# Designing a minibinder against a Dermatophagoides DUF866 protein

The site on this DUF866-domain-containing protein from Dermatophagoides poses a mixed chemical problem. Its strands present aromatic rings, a small alanine and exposed backbone, with acidic side chains among and around them. A binder has to cover the nonpolar surface while leaving the polar groups with partners or access to water.

Target sequence: MIFSYIVCLSGITNHWKKMRVSVLEIWAQLENVTNLKVTSQYEYHMKFKCNNCGTETENFMTFSDDNKVPLMGGKSFVNLIFKCKTCSRPSNVSVIEGSIRPYLAEDSLNFKPFVEFDCRGCDPLLFEPIDHFQCTNMDNTTEFNEVDLSELNWADYDERSNESVGIYDFKYRFTTVKKSTK

Starting binder, 63 residues: NEEEDEELEQQFQQLYQQYQQVQQQQPQSSKSKKKRKKQLKRLKRQMKILLIKMYIRRRKRRQ

Folding the sequences together gives this model.
């Protein structure tokens, strides 16, 4: 157990902290669109599981990247704060700055990272897509800013190219990665 | 089947033609501008429904 002894003996020499990041990955079939993404104003609808007792949140909780809530006297900010209804453990959730990644035409039919969360005291369980996704046509000349994925399919007509456009069979999953901080 | 797919494509083309006709209207009053906007929204919603149906059927043929 060399790693354990090193951590115990050299606690000051460990310059790297690892941060657990919950990654929302998405999958879709794209037809004649690219740059599927959300803005910082997007309202996430998610359910969480308590890390202490496993109780799941009963309702979808809502939060957005640009809506900040002060934590512990206002010195730091997060996007969502709640307590487990069973064990009272506090939890908070933040959208990781700069983590929103557009889903591109070449990503079609593959799971790719879409946005990342710092979840403390909880883990994400469910994500409910709603409207206000964005995408463009293939050459970025038409913008679609009111993309509604609440039924997991969306289609429109691009008058500039005389082509149908669409996003189909929208799927998601959560994965956990450890990232170095500093 | 192919006959149903051709019917869906014809329905879409008819709706698109209607959409273009309404889009080209030049309403003279605020009341008629509102009516045109409502009709464009209705036609666009119907077009989106057909586009999704056509996609689902194309996918089934490939399977």
């Amino acid at each position: 157990m060399i790693f354990s002894y090193i951590v115990c003996l050299s606690g000051i020499t460990n310059h790297w902290k690892k941060m657990r990041v919950s990654v929302l990955e998405i999958w879709a079939q794209l037809e004649n669109v690219t740059n599927l993404k959300v803005t910082s104003q997007y309202e996430y609808h998610m359910k969480f599981k308590c890390n202490n007792c496993g109780t799941e949140t009963e309702n979808f909780m809502t939060f957005s990247d640009d809506n900040k809530v002060p934590l512990m006297g206002g010195k730091s900010f997060v996007n969502l704060i709640f307590k487990c209804k069973t064990c009272s453990r506090p939890s908070n959730v933040s959208v990781i700055e700069g983590s929103i990644r557009p889903y591109l035409a070449e990503d079609s039919l593959n799971f790719k990272p879409f946005v990342e969360f710092d979840c403390r005291g909880c883990d994400p369980l469910l994500f409910e897509p709603i409207d206000h996704f964005q995408c463009t046509n293939m050459d970025n000349t038409t913008e679609f800013n009111e993309v509604d994925l609440s039924e997991l399919n969306w289609a429109d007509y691009d008058e500039r190219s005389n082509e149908s456009v669409g996003i189909y069979d929208f799927k998601y999953r959560f994965t956990t990665v450890k990232k170095s901080t500093k | 089947n192919e006959e149903e797919d051709e019917e869906l494509e014809q329905q879409f083309q008819q709706l698109y033609q209607q959409y273009q006709q309404v889009q080209q209207q030049q309403p003279q009053s605020s009341k008629s501008k509102k009516k045109r906007k409502k009709q464009l929204k209705r036609l666009k919603r119907q077009m989106k429904i057909l586009l999704i149906k056509m996609y689902i059927r194309r996918r089934k043929r490939r399977q």

Every structure and outcome here is computed, and none has been measured.

At the start, Phe12 and Tyr16 on binder helix 1 rest against target Tyr157. On helix 2, Lys44 and Lys48 pair with target Asp156, while Leu51 and Ile52 cover the target strand from Asn153 to Asp156. Further along, Tyr55 meets target Gln29 and Tyr168, and Arg58 and Arg59 pair with target Glu31 and Asp169, respectively. All substitutions are in the binder, and each trial builds on the running best.

## Trial 1

Tyrosine in place of Lys48, with tryptophan in place of Arg58, is expected to hurt. The original residues form salt bridges with target Asp156 and Glu31, which neutral rings cannot reproduce. The variant has no reliable placement, so lost charge pairing is only a possible explanation.

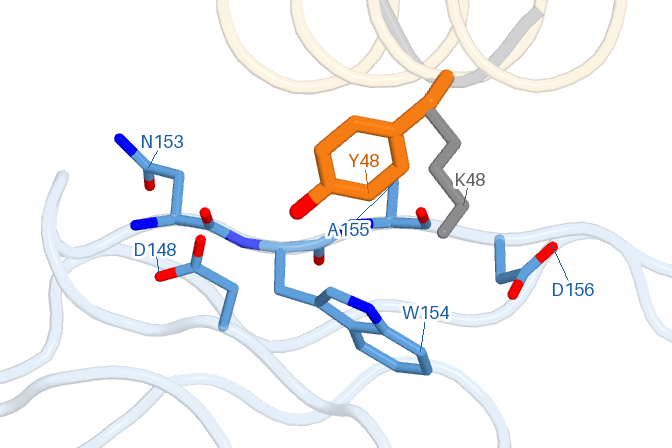
Tyrosine (orange) in place of Lys48 (gray), overlaid on the earlier pose, with target residues including Ala155 and Asp156 in blue. In every panel, a dashed line is a polar contact in that particular model; the text follows the consensus of the predictions, so the two can differ.

## Trial 2

Tryptophan in place of Phe12, leucine in place of Lys48 and tyrosine in place of Arg58 are together expected to hurt. The same positive charges disappear, and a larger ring must fit beside target Tyr157. No dependable complex emerges to separate these effects, and the starting design remains the running best.

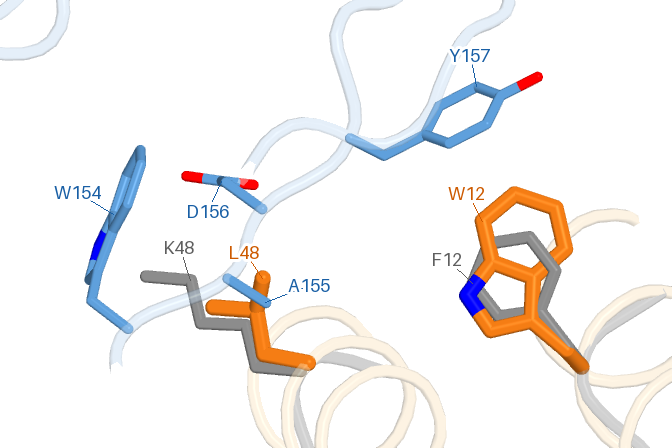
Leucine in place of Lys48 and tryptophan in place of Phe12, overlaid on the earlier pose near target Asp156 and Tyr157.

## Trial 3

Lysine in place of Arg45, with glutamine in place of Lys48, is expected to help greatly. Position 45 has no lasting target contact before or after. Gln48 gives up the salt bridge to target Asp156, instead lying against Ala155 and hydrogen bonding to its backbone. An amide may suit this exposed strand, although the substitution is not tested alone.

Elsewhere, binder Tyr16 and Arg59 gain hydrogen bonds to target Glu159 and Gln29, respectively, and Tyr55 settles against target Glu31. Both substitutions are carried forward.

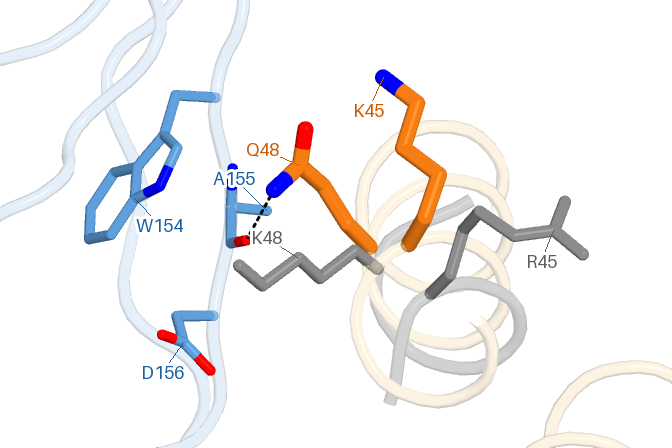
Glutamine in place of Lys48 and lysine in place of Arg45, with target Trp154, Ala155 and Asp156.

## Trial 4

This trial puts tyrosine in place of Phe12 and isoleucine in place of Leu51, a pairing expected to hurt badly. Phe12 touches target Tyr157, and Leu51 spans Ala155 to Tyr157. The variant cannot be placed with confidence, perhaps because this patch accommodates an added hydroxyl or a shifted branch poorly.

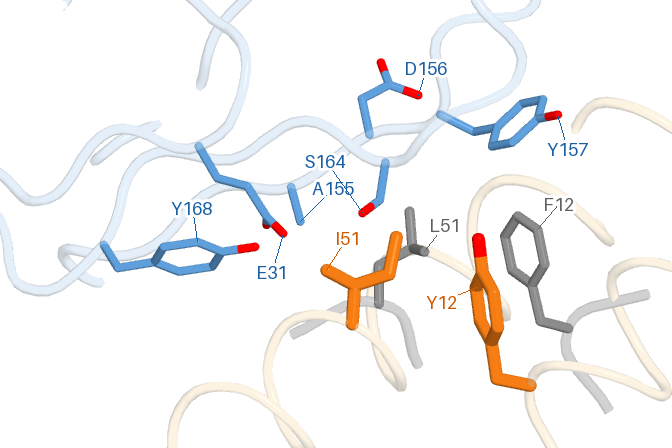
Isoleucine in place of Leu51 and tyrosine in place of Phe12, near target Ala155, Asp156 and Tyr157.

## Trial 5

Tyrosine in place of Lys44 and histidine in place of Leu51 are expected to hurt severely. The first removes the charge that pairs with target Asp156, and the second puts a polar ring where leucine covers the strand. Either could explain why the prediction finds no convincing arrangement.

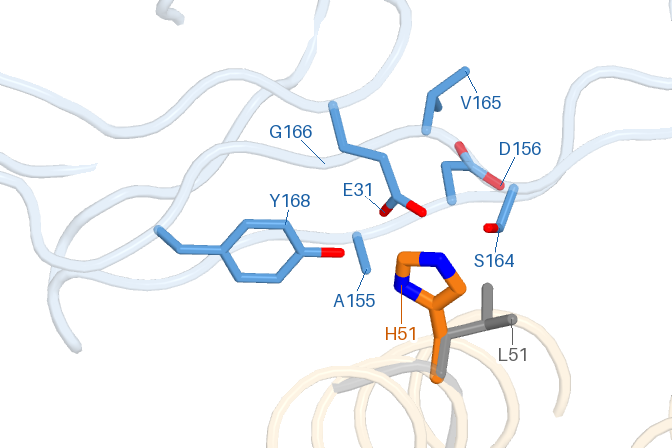
Histidine in place of Leu51, overlaid on the earlier pose near target Ala155, Asp156 and Ser164.

## Trial 6

Glutamate in place of Tyr16, valine in place of Ile52 and methionine in place of Arg59 are expected to hurt greatly. Tyr16 hydrogen bonds to target Glu159, which glutamate might repel. Methionine cannot reproduce arginine's polar links to target Gln29 and Asp169, and valine offers less bulk against Asn153 to Ala155. The resulting pose is uncertain, and no single cause is isolated.

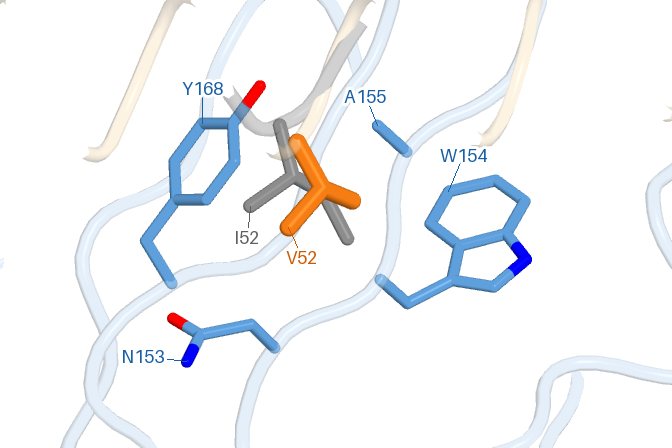
Valine in place of Ile52, with target Asn153, Trp154, Ala155 and Tyr168.

## Trial 7

Combining glutamine in place of Tyr16, threonine in place of Ile52 and aspartate in place of Tyr55 is expected to hurt badly. The original side chains cover target surface that includes Tyr157, Trp154 and Tyr168, respectively. Smaller, more polar replacements plausibly weaken packing all along the site, and no trustworthy complex is predicted.

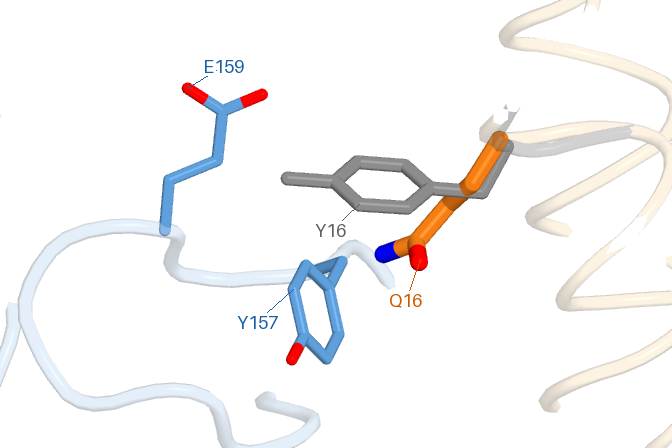
Glutamine in place of Tyr16, overlaid on the earlier pose beside target Tyr157 and Glu159.

## Trial 8

Serine in place of Gln23, alanine in place of Leu51 and methionine in place of Arg59 are expected to hurt severely. Gln23 only grazes target Glu159, so the likelier causes are leucine's lost coverage of the strand and arginine's lost pairing with target Asp169. The variant's placement is unresolved.

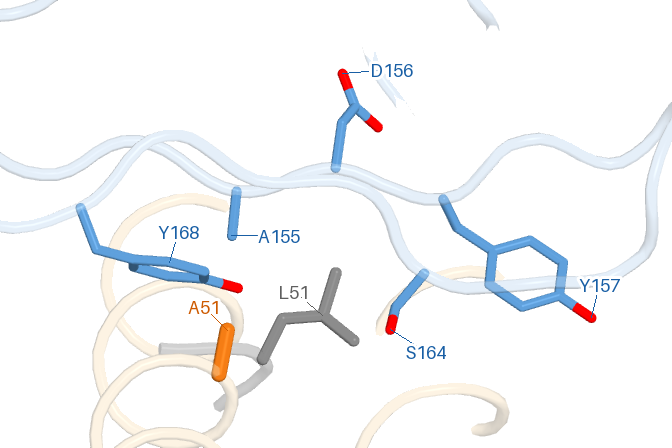
Alanine in place of Leu51, near target Ala155, Asp156 and Tyr157.

## Trial 9

With isoleucine in place of Phe12 and glutamate in place of Lys44, the change is expected to hurt greatly. Target Tyr157 loses an aromatic neighbour, and a negative charge replaces the positive one facing target Asp156. Repulsion is a reasonable inference, though there is no reliable pose to show it.

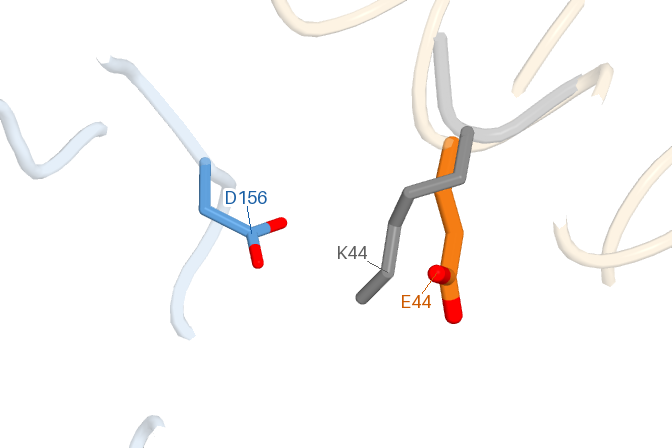
Glutamate in place of Lys44, overlaid on the earlier pose beside target Asp156.

## Trial 10

Glycine in place of Ser29, arginine in place of Lys44 and valine in place of Ile52 are expected to help. Binder position 29, in a loop, makes no persistent target contact either way, and Val52 keeps isoleucine's contacts with target Asn153 to Ala155. Arg44 retains the salt bridge to target Asp156, also pairs with Glu159, and hydrogen bonds to the Tyr157 backbone. Its broad guanidinium group is a plausible, unisolated source of the gain.

Binder Lys45 now pairs with target Asp148. Gln48 trades its hydrogen bond to the target Ala155 backbone for packing and hydrogen bonding with Asp156, while Tyr16 loses its hydrogen bond to target Glu159. All three substitutions enter the running best, and valine's inclusion suggests that the other changes drive the result of trial 6.

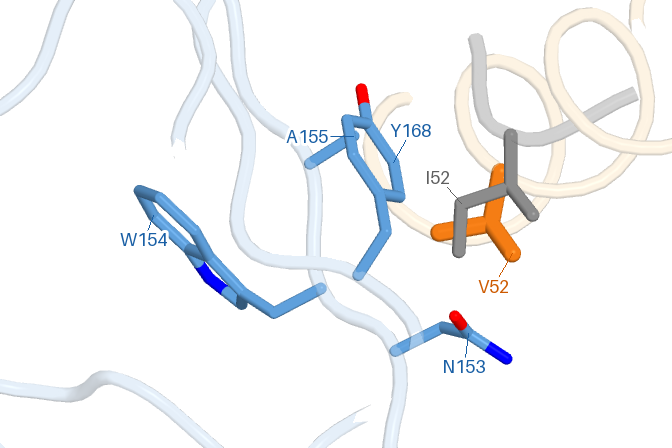
Valine in place of Ile52, beside target Asn153, Trp154, Ala155 and Tyr168.

## Trial 11

Arginine in place of Lys34, with lysine in place of both Arg44 and Arg59, is expected to hurt. Position 34 has no regular target partner, Lys59 still pairs with target Asp169, and binder Tyr55 gains a hydrogen bond to that aspartate. Lys44 keeps target Asp156 but loses Glu159 and the Tyr157 backbone, suggesting that shape matters here as well as charge.

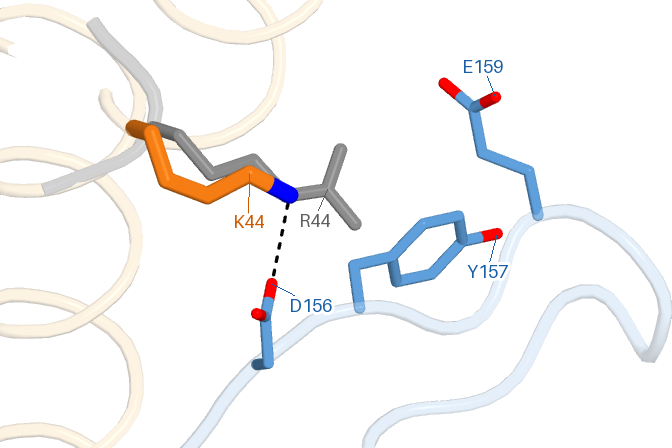
Lysine in place of Arg44, with target Asp156, Tyr157 and Glu159.

## Trial 12

Putting histidine in place of Tyr16 and leucine in place of Tyr19 is expected to hurt. His16 still lies against target Tyr157 and Glu159 and adds a hydrogen bond to the latter, while binder Tyr55 gains one to target Asp169. However, Glu159 loses its glancing contact with binder position 19 and its salt bridge with Arg44. These losses may outweigh the new hydrogen bonds.

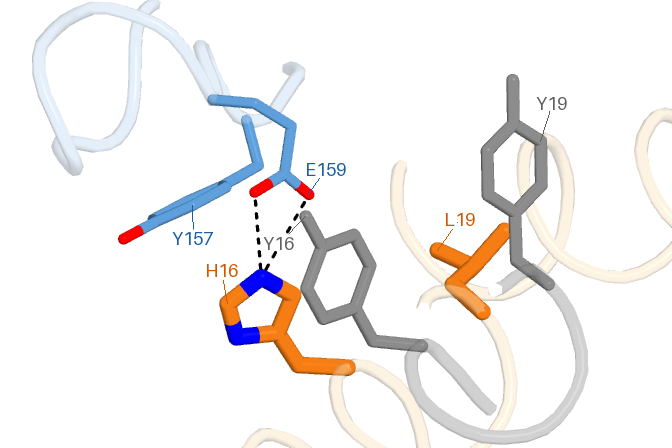
Histidine in place of Tyr16 and leucine in place of Tyr19, with target Tyr157 and Glu159.

## Trial 13

Glycine in place of Phe12 and glutamate in place of Val52 are expected to hurt badly. Glycine removes the ring beside target Tyr157 and tends to loosen helices, while glutamate brings charge to the packing around target Trp154 and Ala155. Both could contribute to the lack of a well-defined complex.

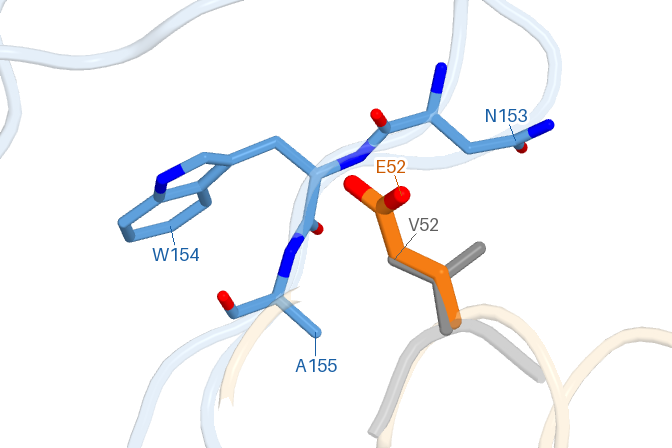
Glutamate in place of Val52, overlaid on the earlier pose near target Asn153, Trp154 and Ala155.

## Trial 14

Lysine in place of both Arg44 and Gln48 is expected to hurt severely. This removes arginine's network around target Asp156 and Glu159 along with glutamine's amide beside Asp156, and leaves the placement uncertain. The milder result with Lys44 in trial 11 points toward position 48 or the combination. The starting design docks with both lysines, however, so the contacts do not fully explain the result.

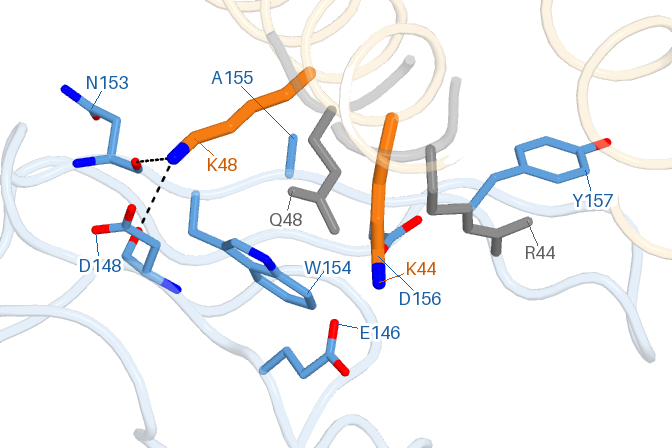
Lysine in place of Gln48 and Arg44, near target Asp148, Ala155, Asp156 and Tyr157.

## Trial 15

Asparagine in place of Leu51, together with serine in place of Ile56, is expected to hurt greatly. Ile56 merely brushes target Asn153, whereas Leu51 covers Ala155 to Tyr157. No clear docking is predicted, and the loss of leucine's nonpolar surface seems the likelier cause.

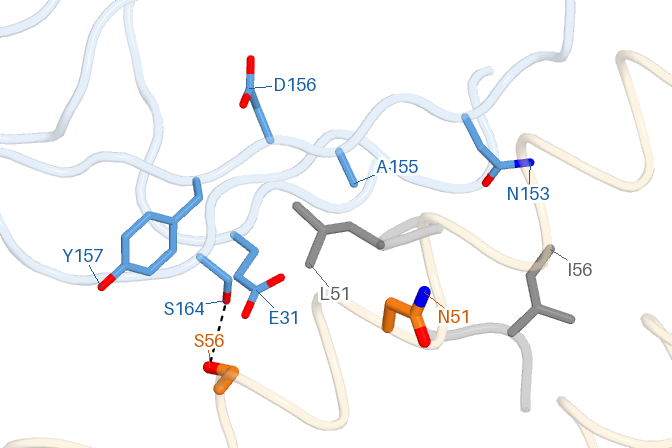
Asparagine in place of Leu51 and serine in place of Ile56, near target Asn153, Ala155 and Tyr157.

## Trial 16

Arginine in place of Lys45, tryptophan in place of Met47 and lysine in place of Arg59 are expected to make little difference. Where methionine only skims target Tyr157, Trp47 rests against it and hydrogen bonds to Asp156. Lys59 keeps the pairing with target Asp169, but Arg45 loses that with target Asp148.

Binder Tyr16 gains a hydrogen bond to target Glu159, and Lys41 a salt bridge to target Glu146. Arg44 leans on target Asp156 but releases the Tyr157 backbone. Gains and losses may cancel, and these substitutions are not kept.

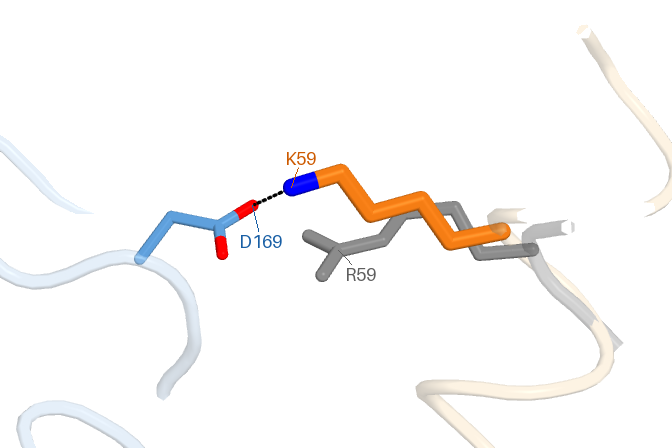
Lysine in place of Arg59, with target Asp169.

## What the predictions favor

The best design overall comes from trial 10. It carries Gly29, Arg44, Lys45, Gln48 and Val52, has a confidently modelled interface, and is predicted to be far better than the start.

Final sequence: NEEEDEELEQQFQQLYQQYQQVQQQQPQGSKSKKKRKKQLKRLRKQMQILLVKMYIRRRKRRQ

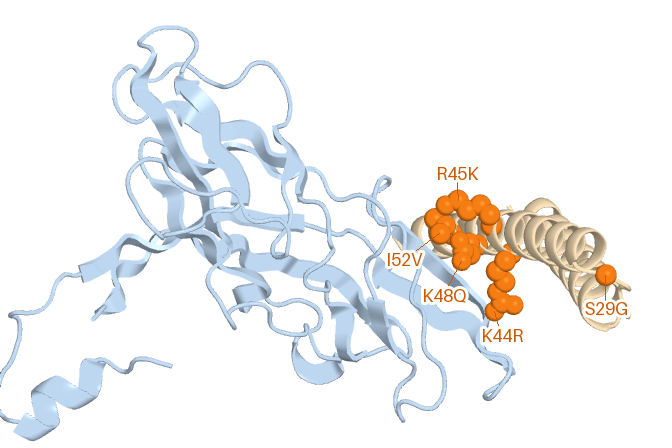
The whole final complex, with the target pale blue, the binder pale orange and side chains that differ from the start as orange spheres.

The predictions favor a nonpolar centre, with binder Leu51 over target Ala155 to Tyr157 and valine or isoleucine at position 52 over Asn153 to Ala155. Aromatic residues flank it: Phe12 and Tyr16 against target Tyr157, and Tyr55 against target Tyr168, hydrogen bonded to target Gln29.

Around that centre they favor a neutral amide at binder position 48 and positive charges facing the target's acids. Arginine at 44 spans Asp156 and Glu159, lysine at 45 meets Asp148, and arginine at 59 meets Asp169, a pairing that lysine also makes.

They disfavor acidic residues at binder positions 16, 44, 52 and 55, and every tested replacement of Phe12 or Leu51, including conservative ones. Because substitutions always come in groups, each of these preferences is an inference.